# Side-chain replacements in a nanobody against a Stenotrophomonas fimbrial protein

A tryptophan on a β-strand is the most distinctive residue of the site considered here, where it lies among acidic, basic and nonpolar neighbours. The target is a fimbrial protein from Stenotrophomonas, and the binder is a nanobody. All structures and outcomes are computed, so each verdict reflects a predicted interface rather than an experiment.

Target sequence: MKNRFIPHSLLALAFAGCSAMHVNASELKVSGSIHPSACELSVNGNEFTIPQQDLDKLPPDRSTELSTITLPGTVTCAFPARFGLQFADTATVDGGFDDIFHIYPSNDSSKSLGWYEVHLTNGQADAKSYPFARRKLDNNAMTLDNKVRSKDHDHVMVLAGGSTLSGARHATFDINITPSLKPRGEFDAVNEVDIVGQMVMELLYL

Starting nanobody: EVQLVESGGGVVQPGGSLRLSCVASRITVSDYPMAWYRQTPGNQRDWLATITPSGGTQYADSVKGRFTVSRDNAKNTVYLQMNSLRPEDTALYYCRDSDNDYWGQGTLVTVSS

Backbone model:
Amino acid sequence: MKNRFIPHSLLALAFAGCSAMHVNASELKVSGSIHPSACELSVNGNEFTIPQQDLDKLPPDRSTELSTITLPGTVTCAFPARFGLQFADTATVDGGFDDIFHIYPSNDSSKSLGWYEVHLTNGQADAKSYPFARRKLDNNAMTLDNKVRSKDHDHVMVLAGGSTLSGARHATFDINITPSLKPRGEFDAVNEVDIVGQMVMELLYL
Amino acid sequence: EVQLVESGGGVVQPGGSLRLSCVASRITVSDYPMAWYRQTPGNQRDWLATITPSGGTQYADSVKGRFTVSRDNAKNTVYLQMNSLRPEDTALYYCRDSDNDYWGQGTLVTVSS
Repeated sequence: MKNRFIPHSLLALAFAGCSAMHVNASELKVSGSIHPSACELSVNGNEFTIPQQDLDKLPPDRSTELSTITLPGTVTCAFPARFGLQFADTATVDGGFDDIFHIYPSNDSSKSLGWYEVHLTNGQADAKSYPFARRKLDNNAMTLDNKVRSKDHDHVMVLAGGSTLSGARHATFDINITPSLKPRGEFDAVNEVDIVGQMVMELLYL
Repeated sequence: EVQLVESGGGVVQPGGSLRLSCVASRITVSDYPMAWYRQTPGNQRDWLATITPSGGTQYADSVKGRFTVSRDNAKNTVYLQMNSLRPEDTALYYCRDSDNDYWGQGTLVTVSS
């Protein structure tokens, strides 16, 4: 019998990493439901880390916006499929906002040291460009917007017309991550732990 | 302790406008994401709008195009301009910073004819 048990503490797959903010990058692949048109989501990265030298340069009395990190993403399907993407923050900050992601020390995801914003750009489906939209799951209403929300179980991000109408076999896009840190004087003694930003991305069929 | 004091609520007819204010102390509003929420009795608080230090804004779909969040850094104040008000906008309105884990008293907006 090969079914032993699946540990309850699944490793939260973090995606987001880049050479500017992280020592190592890895690929994260996320798949939705298993069907004949099964799709695979691929993103080059699983987390980002803020280097110590960037922390040493922070002003003590004001916030700092850091350089944008761009990660390419792809969705590849065996057959044309209608799909979208959902995102979730891994931070457990109490009372956290719905539309930003948090940056936290790797040993305490409830402690916010900053935030990051996520925007999707350069969306293509089957080699044609389409705008991003937020599509409501219960009534299919769409709002054109390329900003990703960190708490949005009621919507999915789509390529409007590309991944929604006749569907797509292949989609490409850029994930743009813009980190910001709180005033340096507001956080102490983090020199011995990594400061990270992390998200979960899930592909959903429509 | 950080304090955020909401004001500017009142009674207004449908189609009317109000501007809410959130005056902050012991926190600099230009250094943190700031947001507006609202709550009707018996319901969870609903997110409405966020403004970030860079000046970027984001809105819930229910208020996009009618509400505008803005900030006056010299007064350490965040605003919510509410236009084209509807009866379903009747609620207690709160502001928050990104790190705050408590809710103040809020400011009441009533939209009725």

Residues are numbered sequentially along each chain, without an antibody numbering scheme. Each variant is made from, and compared with, the running best, which is initially the starting nanobody.

## 1. S54D

S54D, in CDR2, is predicted to be strongly deleterious. The serine only grazes target E65, and with aspartate the complex cannot be modelled confidently. Repulsion between neighbouring carboxylates is a plausible cause, though there is no reliable structure to confirm it.

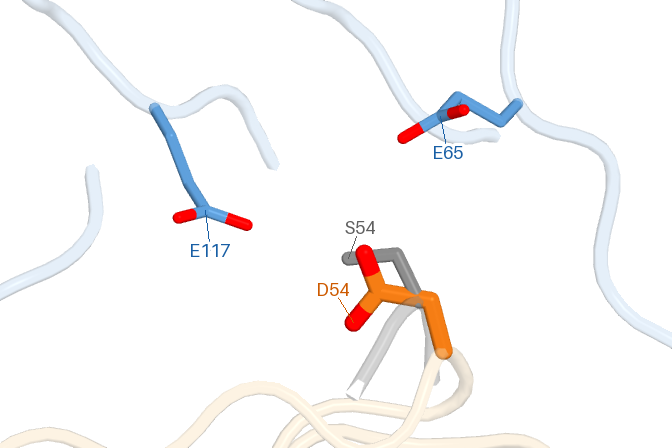
S54D beside target E65 and E117, with the old side chain in gray, the new one in orange and target residues in blue. Throughout, dashed lines are the polar contacts of just the one model drawn; the text goes by what most predictions agree on, which may be fewer bonds.

## 2. D99N

The CDR3 replacement D99N is predicted to be neutral. The aspartate forms a salt bridge with target K182, whereas asparagine donates or accepts a hydrogen bond at target S112. Either the charge pair contributes little or the new bond compensates for it, and the running best is unchanged.

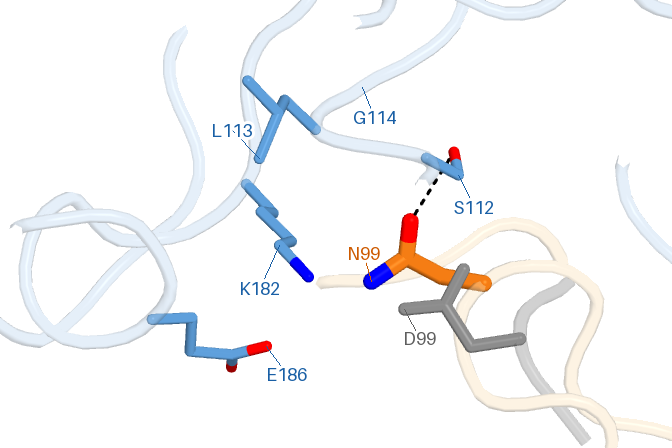
D99N with target S112, K182 and E186.

## 3. P33M

Replacing the CDR1 proline with methionine, P33M, gives a much poorer predicted binder. The proline rests against target F97, I100 and W115, and the variant has no dependable binding geometry. Methionine suits such nonpolar company chemically, so its length, or the loss of proline's backbone constraint, may be responsible.

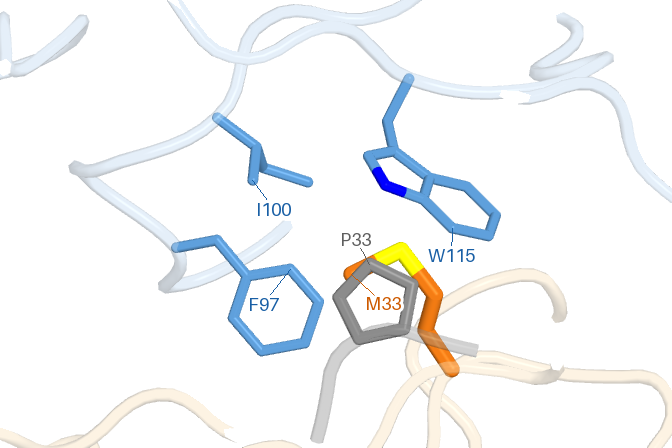
P33M with target F97, I100 and W115.

## 4. P33Y

P33Y is predicted to weaken binding severely. An aromatic ring might complement target F97 and W115, yet again no convincing complex emerges. Both replacements suggest that this position needs the compactness or rigidity of proline, which is retained.

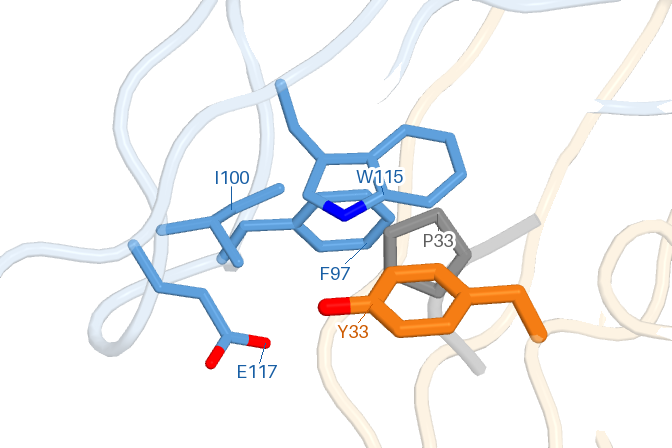
P33Y with target F97, I100, W115 and E117.

## 5. D99L

D99L, in CDR3, is predicted to be beneficial. In place of the salt bridge to target K182, leucine lies against that lysine and target S112, G114 and W115. Since removing the charge with asparagine is neutral, the gain probably comes from nonpolar packing.

The surrounding interface also shifts. Binder P33 and A35 leave target F97 as binder W47 reaches it, binder Y32 leaves target K182, and binder R96 pairs with target D98. This variant becomes the running best.

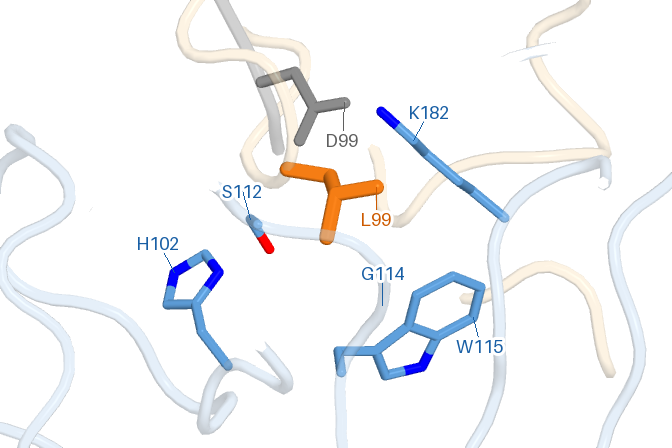
D99L with target S112, G114, W115 and K182.

## 6. D31G

With D31G in CDR1, the nanobody is expected to be a weaker binder. The aspartate packs against target R62 and P183 and hydrogen-bonds to the backbone of target S63, while glycine merely brushes target S63 and W115. A hydrogen bond gained between binder D61 and target H155 apparently cannot offset the loss, and D31 stays.

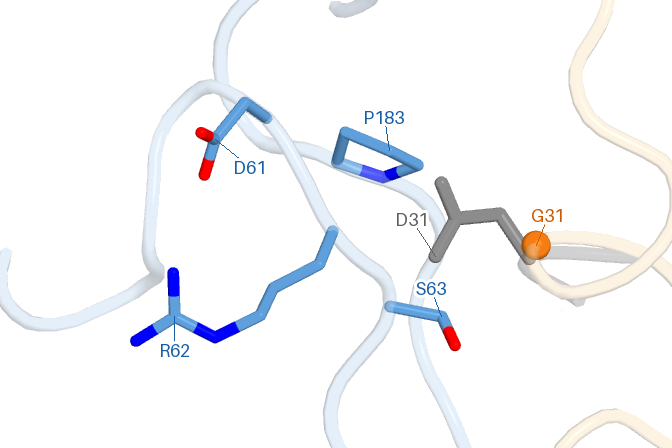
D31G with target R62, S63 and P183.

## 7. R96Y

R96Y, at the base of CDR3, is predicted to be deleterious. Arginine forms a salt bridge with target D98, whereas tyrosine only skims the target loop from D94 to F97. This acidic loop seems better served by a flexible cation than by a neutral ring, so the arginine is kept.

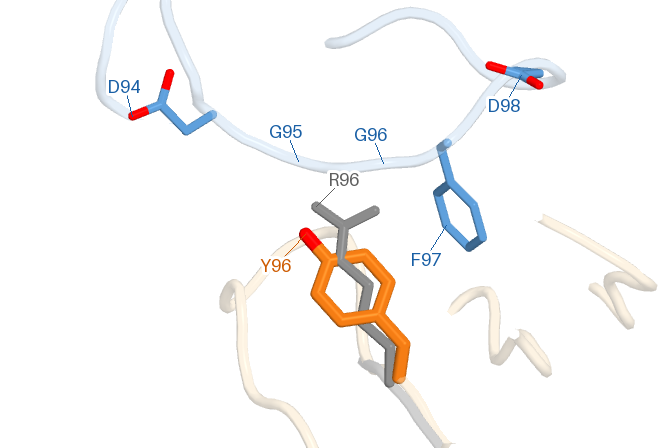
R96Y beside the target loop from D94 to D98.

## 8. Q58D

The CDR2 variant Q58D is a better predicted binder. Glutamine simply rests against target K147, while aspartate keeps that contact and forms salt bridges with target K147 and R149. These attractions appear to outweigh its proximity to the acidic target D99 and D145, as well as the loss of binder D61's salt bridges to target R134 and R149. The running best now carries D99L+Q58D.

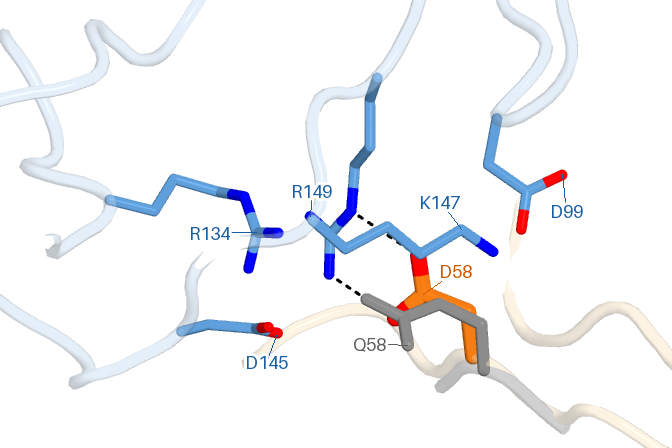
Q58D with target D99, D145, K147 and R149.

## 9. D31G

Repeated on the new running best, D31G is predicted to weaken binding. Here the aspartate hydrogen-bonds to both the backbone and side chain of target S63 and packs against target R62 and P183, whereas glycine makes only glancing contact. The agreement between backgrounds suggests that the side chain itself matters, and it is again retained.

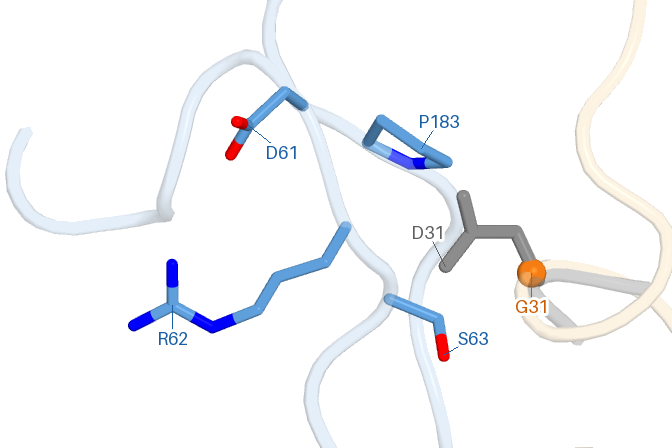
D31G on the updated nanobody, with target R62, S63 and P183.

## 10. T52Y

T52Y, in CDR2, is predicted to strengthen binding. Threonine scarcely reaches target E117, but tyrosine packs against target I100, W115 and E117, probably covering nonpolar surface that the shorter residue leaves open. Binder D61 also recovers its salt bridges with target R134 and R149, so the benefit may not be wholly local. The replacement is carried forward, giving D99L+Q58D+T52Y.

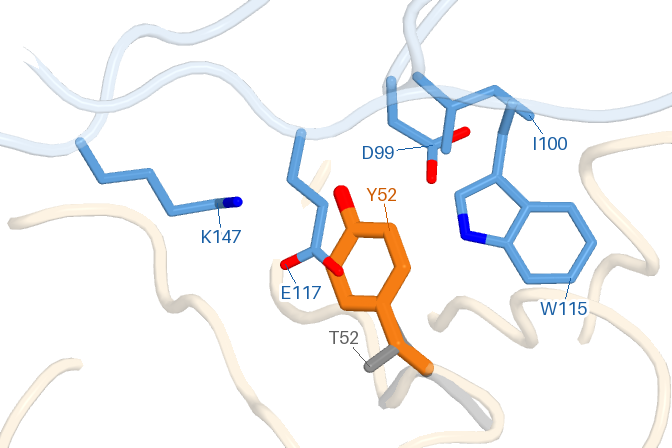
T52Y with target I100, W115 and E117.

## 11. P53T

At the adjacent CDR2 position, P53T is predicted to be neutral. Threonine sits against target W115 just as proline does, which suggests that another small side chain can serve here. With no clear gain, proline remains.

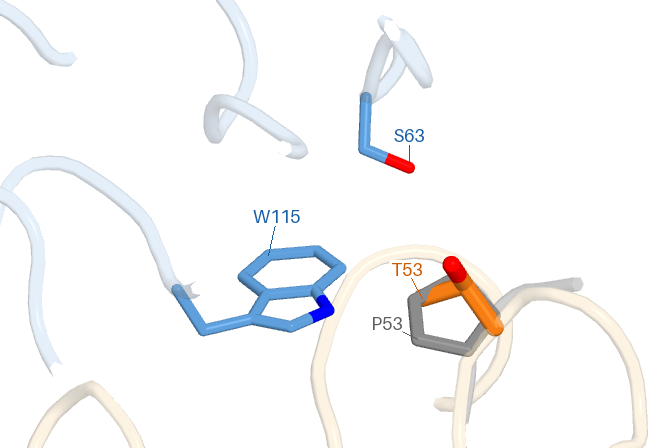
P53T with target S63 and W115.

## 12. D31N

D31N leaves predicted binding essentially unchanged. Asparagine preserves the packing against target R62 and P183 and hydrogen-bonds to the backbone of target D61 and S63. Set beside the glycine variants, this implies that shape and hydrogen bonding matter more than negative charge. The running best keeps its aspartate.

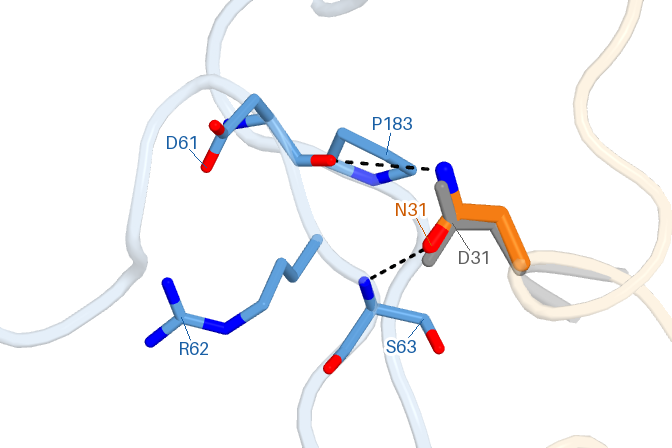
D31N with target D61, R62, S63 and P183.

## 13. D58Y

D58Y, in CDR2, yields a poorer predicted binder. Tyrosine still lies against target K147 and adds hydrogen bonds to target E117 and H119, but it gives up the salt bridge with target R149. Together with Q58D, this points to a preference for negative charge at this position, and D58 is retained.

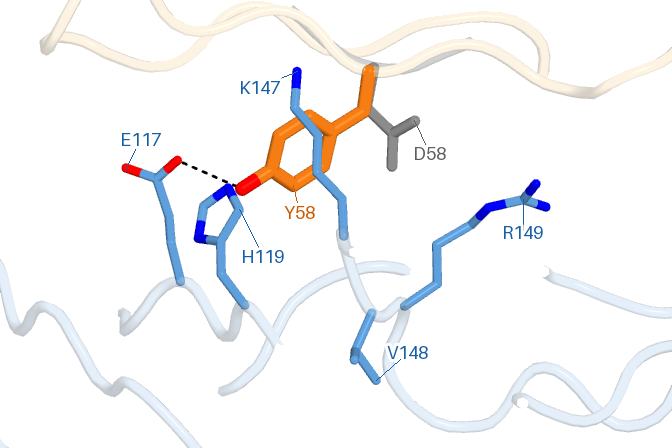
D58Y with target E117, H119, K147 and R149.

## 14. T50V

The CDR2 replacement T50V is predicted to be neutral. Valine resembles threonine in shape but lacks the hydroxyl that bonds to target D99, and it makes no persistent target contact. That bond may be dispensable, or a new one from the backbone of binder T57 to target K147 may compensate. The variant is not adopted.

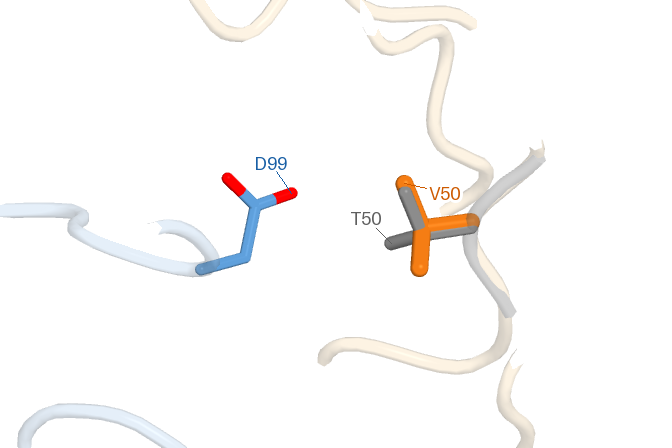
T50V with target D99.

## 15. S98G

S98G, in CDR3, is expected to give a weaker binder. Serine hydrogen-bonds to target D99 and packs against target I100, while glycine only grazes the region. Binder Y37 also loses its contact with target D99, and binder P33 with target I100. The serine, which is kept, may therefore help seat its neighbours.

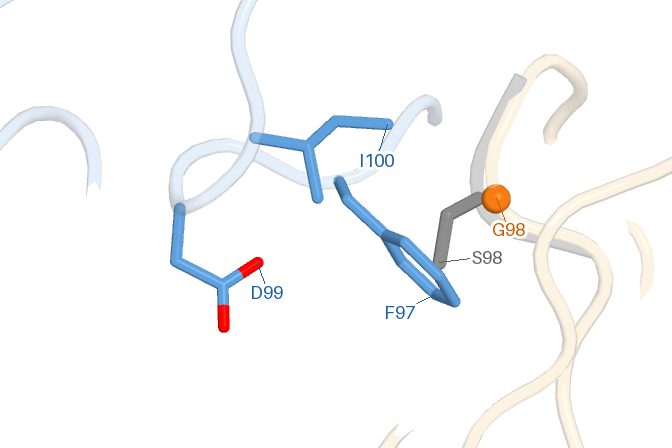
S98G with target F97, D99 and I100.

## 16. Y32K

Y32K, in CDR1, has no appreciable effect on predicted binding. The tyrosine's hydrogen bond to target E186 becomes a salt bridge from lysine. Either polar partner seems to satisfy this glutamate, and the running best retains tyrosine.

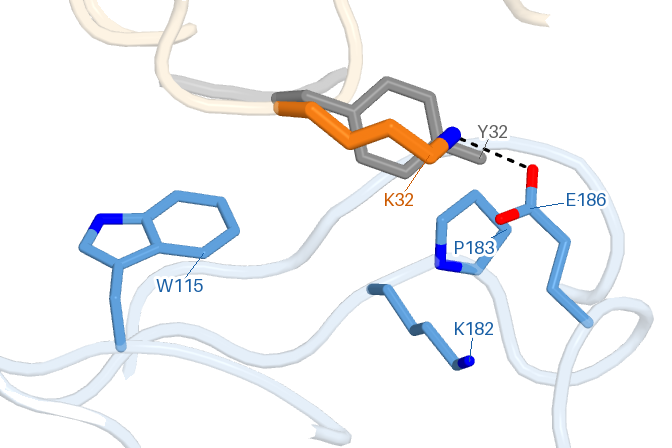
Y32K with target K182, P183 and E186.

## 17. L99F

Enlarging the CDR3 leucine through L99F is predicted to be deleterious. Phenylalanine keeps the contacts with target S112, G114, W115 and K182 and also reaches target L113, so the contacts alone do not explain the decline. A flat, rigid ring may fit less well than a branched aliphatic chain, and leucine stays.

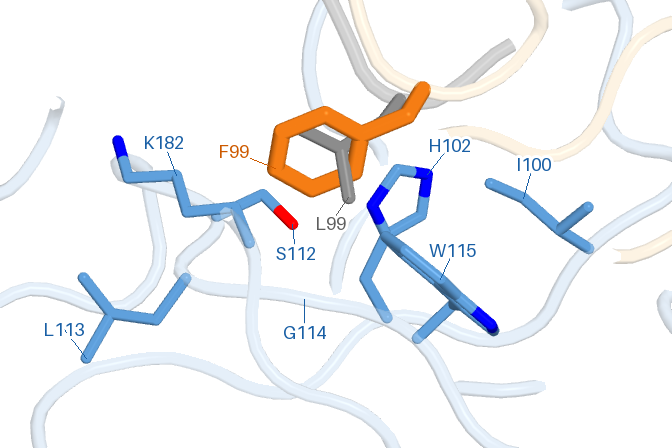
L99F with target S112, L113, G114, W115 and K182.

## 18. P53F

P53F, in CDR2, is predicted to weaken binding greatly. Phenylalanine maintains proline's contact with target W115 and extends to target S63, so no lost contact accounts for the result. Because threonine is tolerated, excess bulk is a likelier cause than the loss of proline's rigidity. The replacement is discarded.

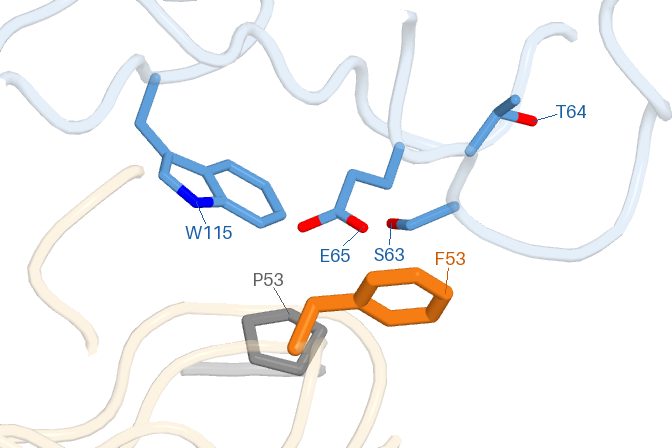
P53F with target S63, E65 and W115.

## The resulting design

The best design overall carries D99L+Q58D+T52Y. It is a much better predicted binder than the starting nanobody, and its interface is modelled with confidence.

Final nanobody: EVQLVESGGGVVQPGGSLRLSCVASRITVSDYPMAWYRQTPGNQRDWLATIYPSGGTDYADSVKGRFTVSRDNAKNTVYLQMNSLRPEDTALYYCRDSLNDYWGQGTLVTVSS

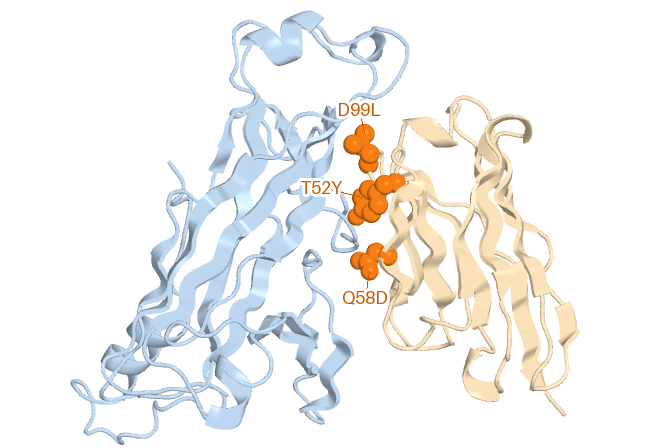
The final complex, with the target in pale blue, the nanobody in pale orange and the side chains that differ from the start as orange spheres.

## What the target asks of a binder

The predictions favor nonpolar packing of the appropriate size around target W115 and I100. This means leucine at binder position 99, tyrosine at 52, proline at 33 and a small residue, proline or threonine, at 53.

Around this centre they favor complementary polar groups. Aspartate at binder position 58 faces target K147 and R149, while aspartate or asparagine at 31 engages target R62 and S63. Arginine at 96 and serine at 98 hold the acidic loop containing target D99. Binder position 32 accepts tyrosine or lysine opposite target E186, and the hydroxyl at 50 appears optional. In the final model, framework residues Y37, R45, W47, D61, K64 and W103 extend the interface, though none is varied here.

The replacements to avoid are those predicted to weaken binding: bulky residues at binder positions 33 and 53, aspartate at 54 near target E65, glycine at 31 or 98, and the aromatic rings tried at 58, 96 and 99.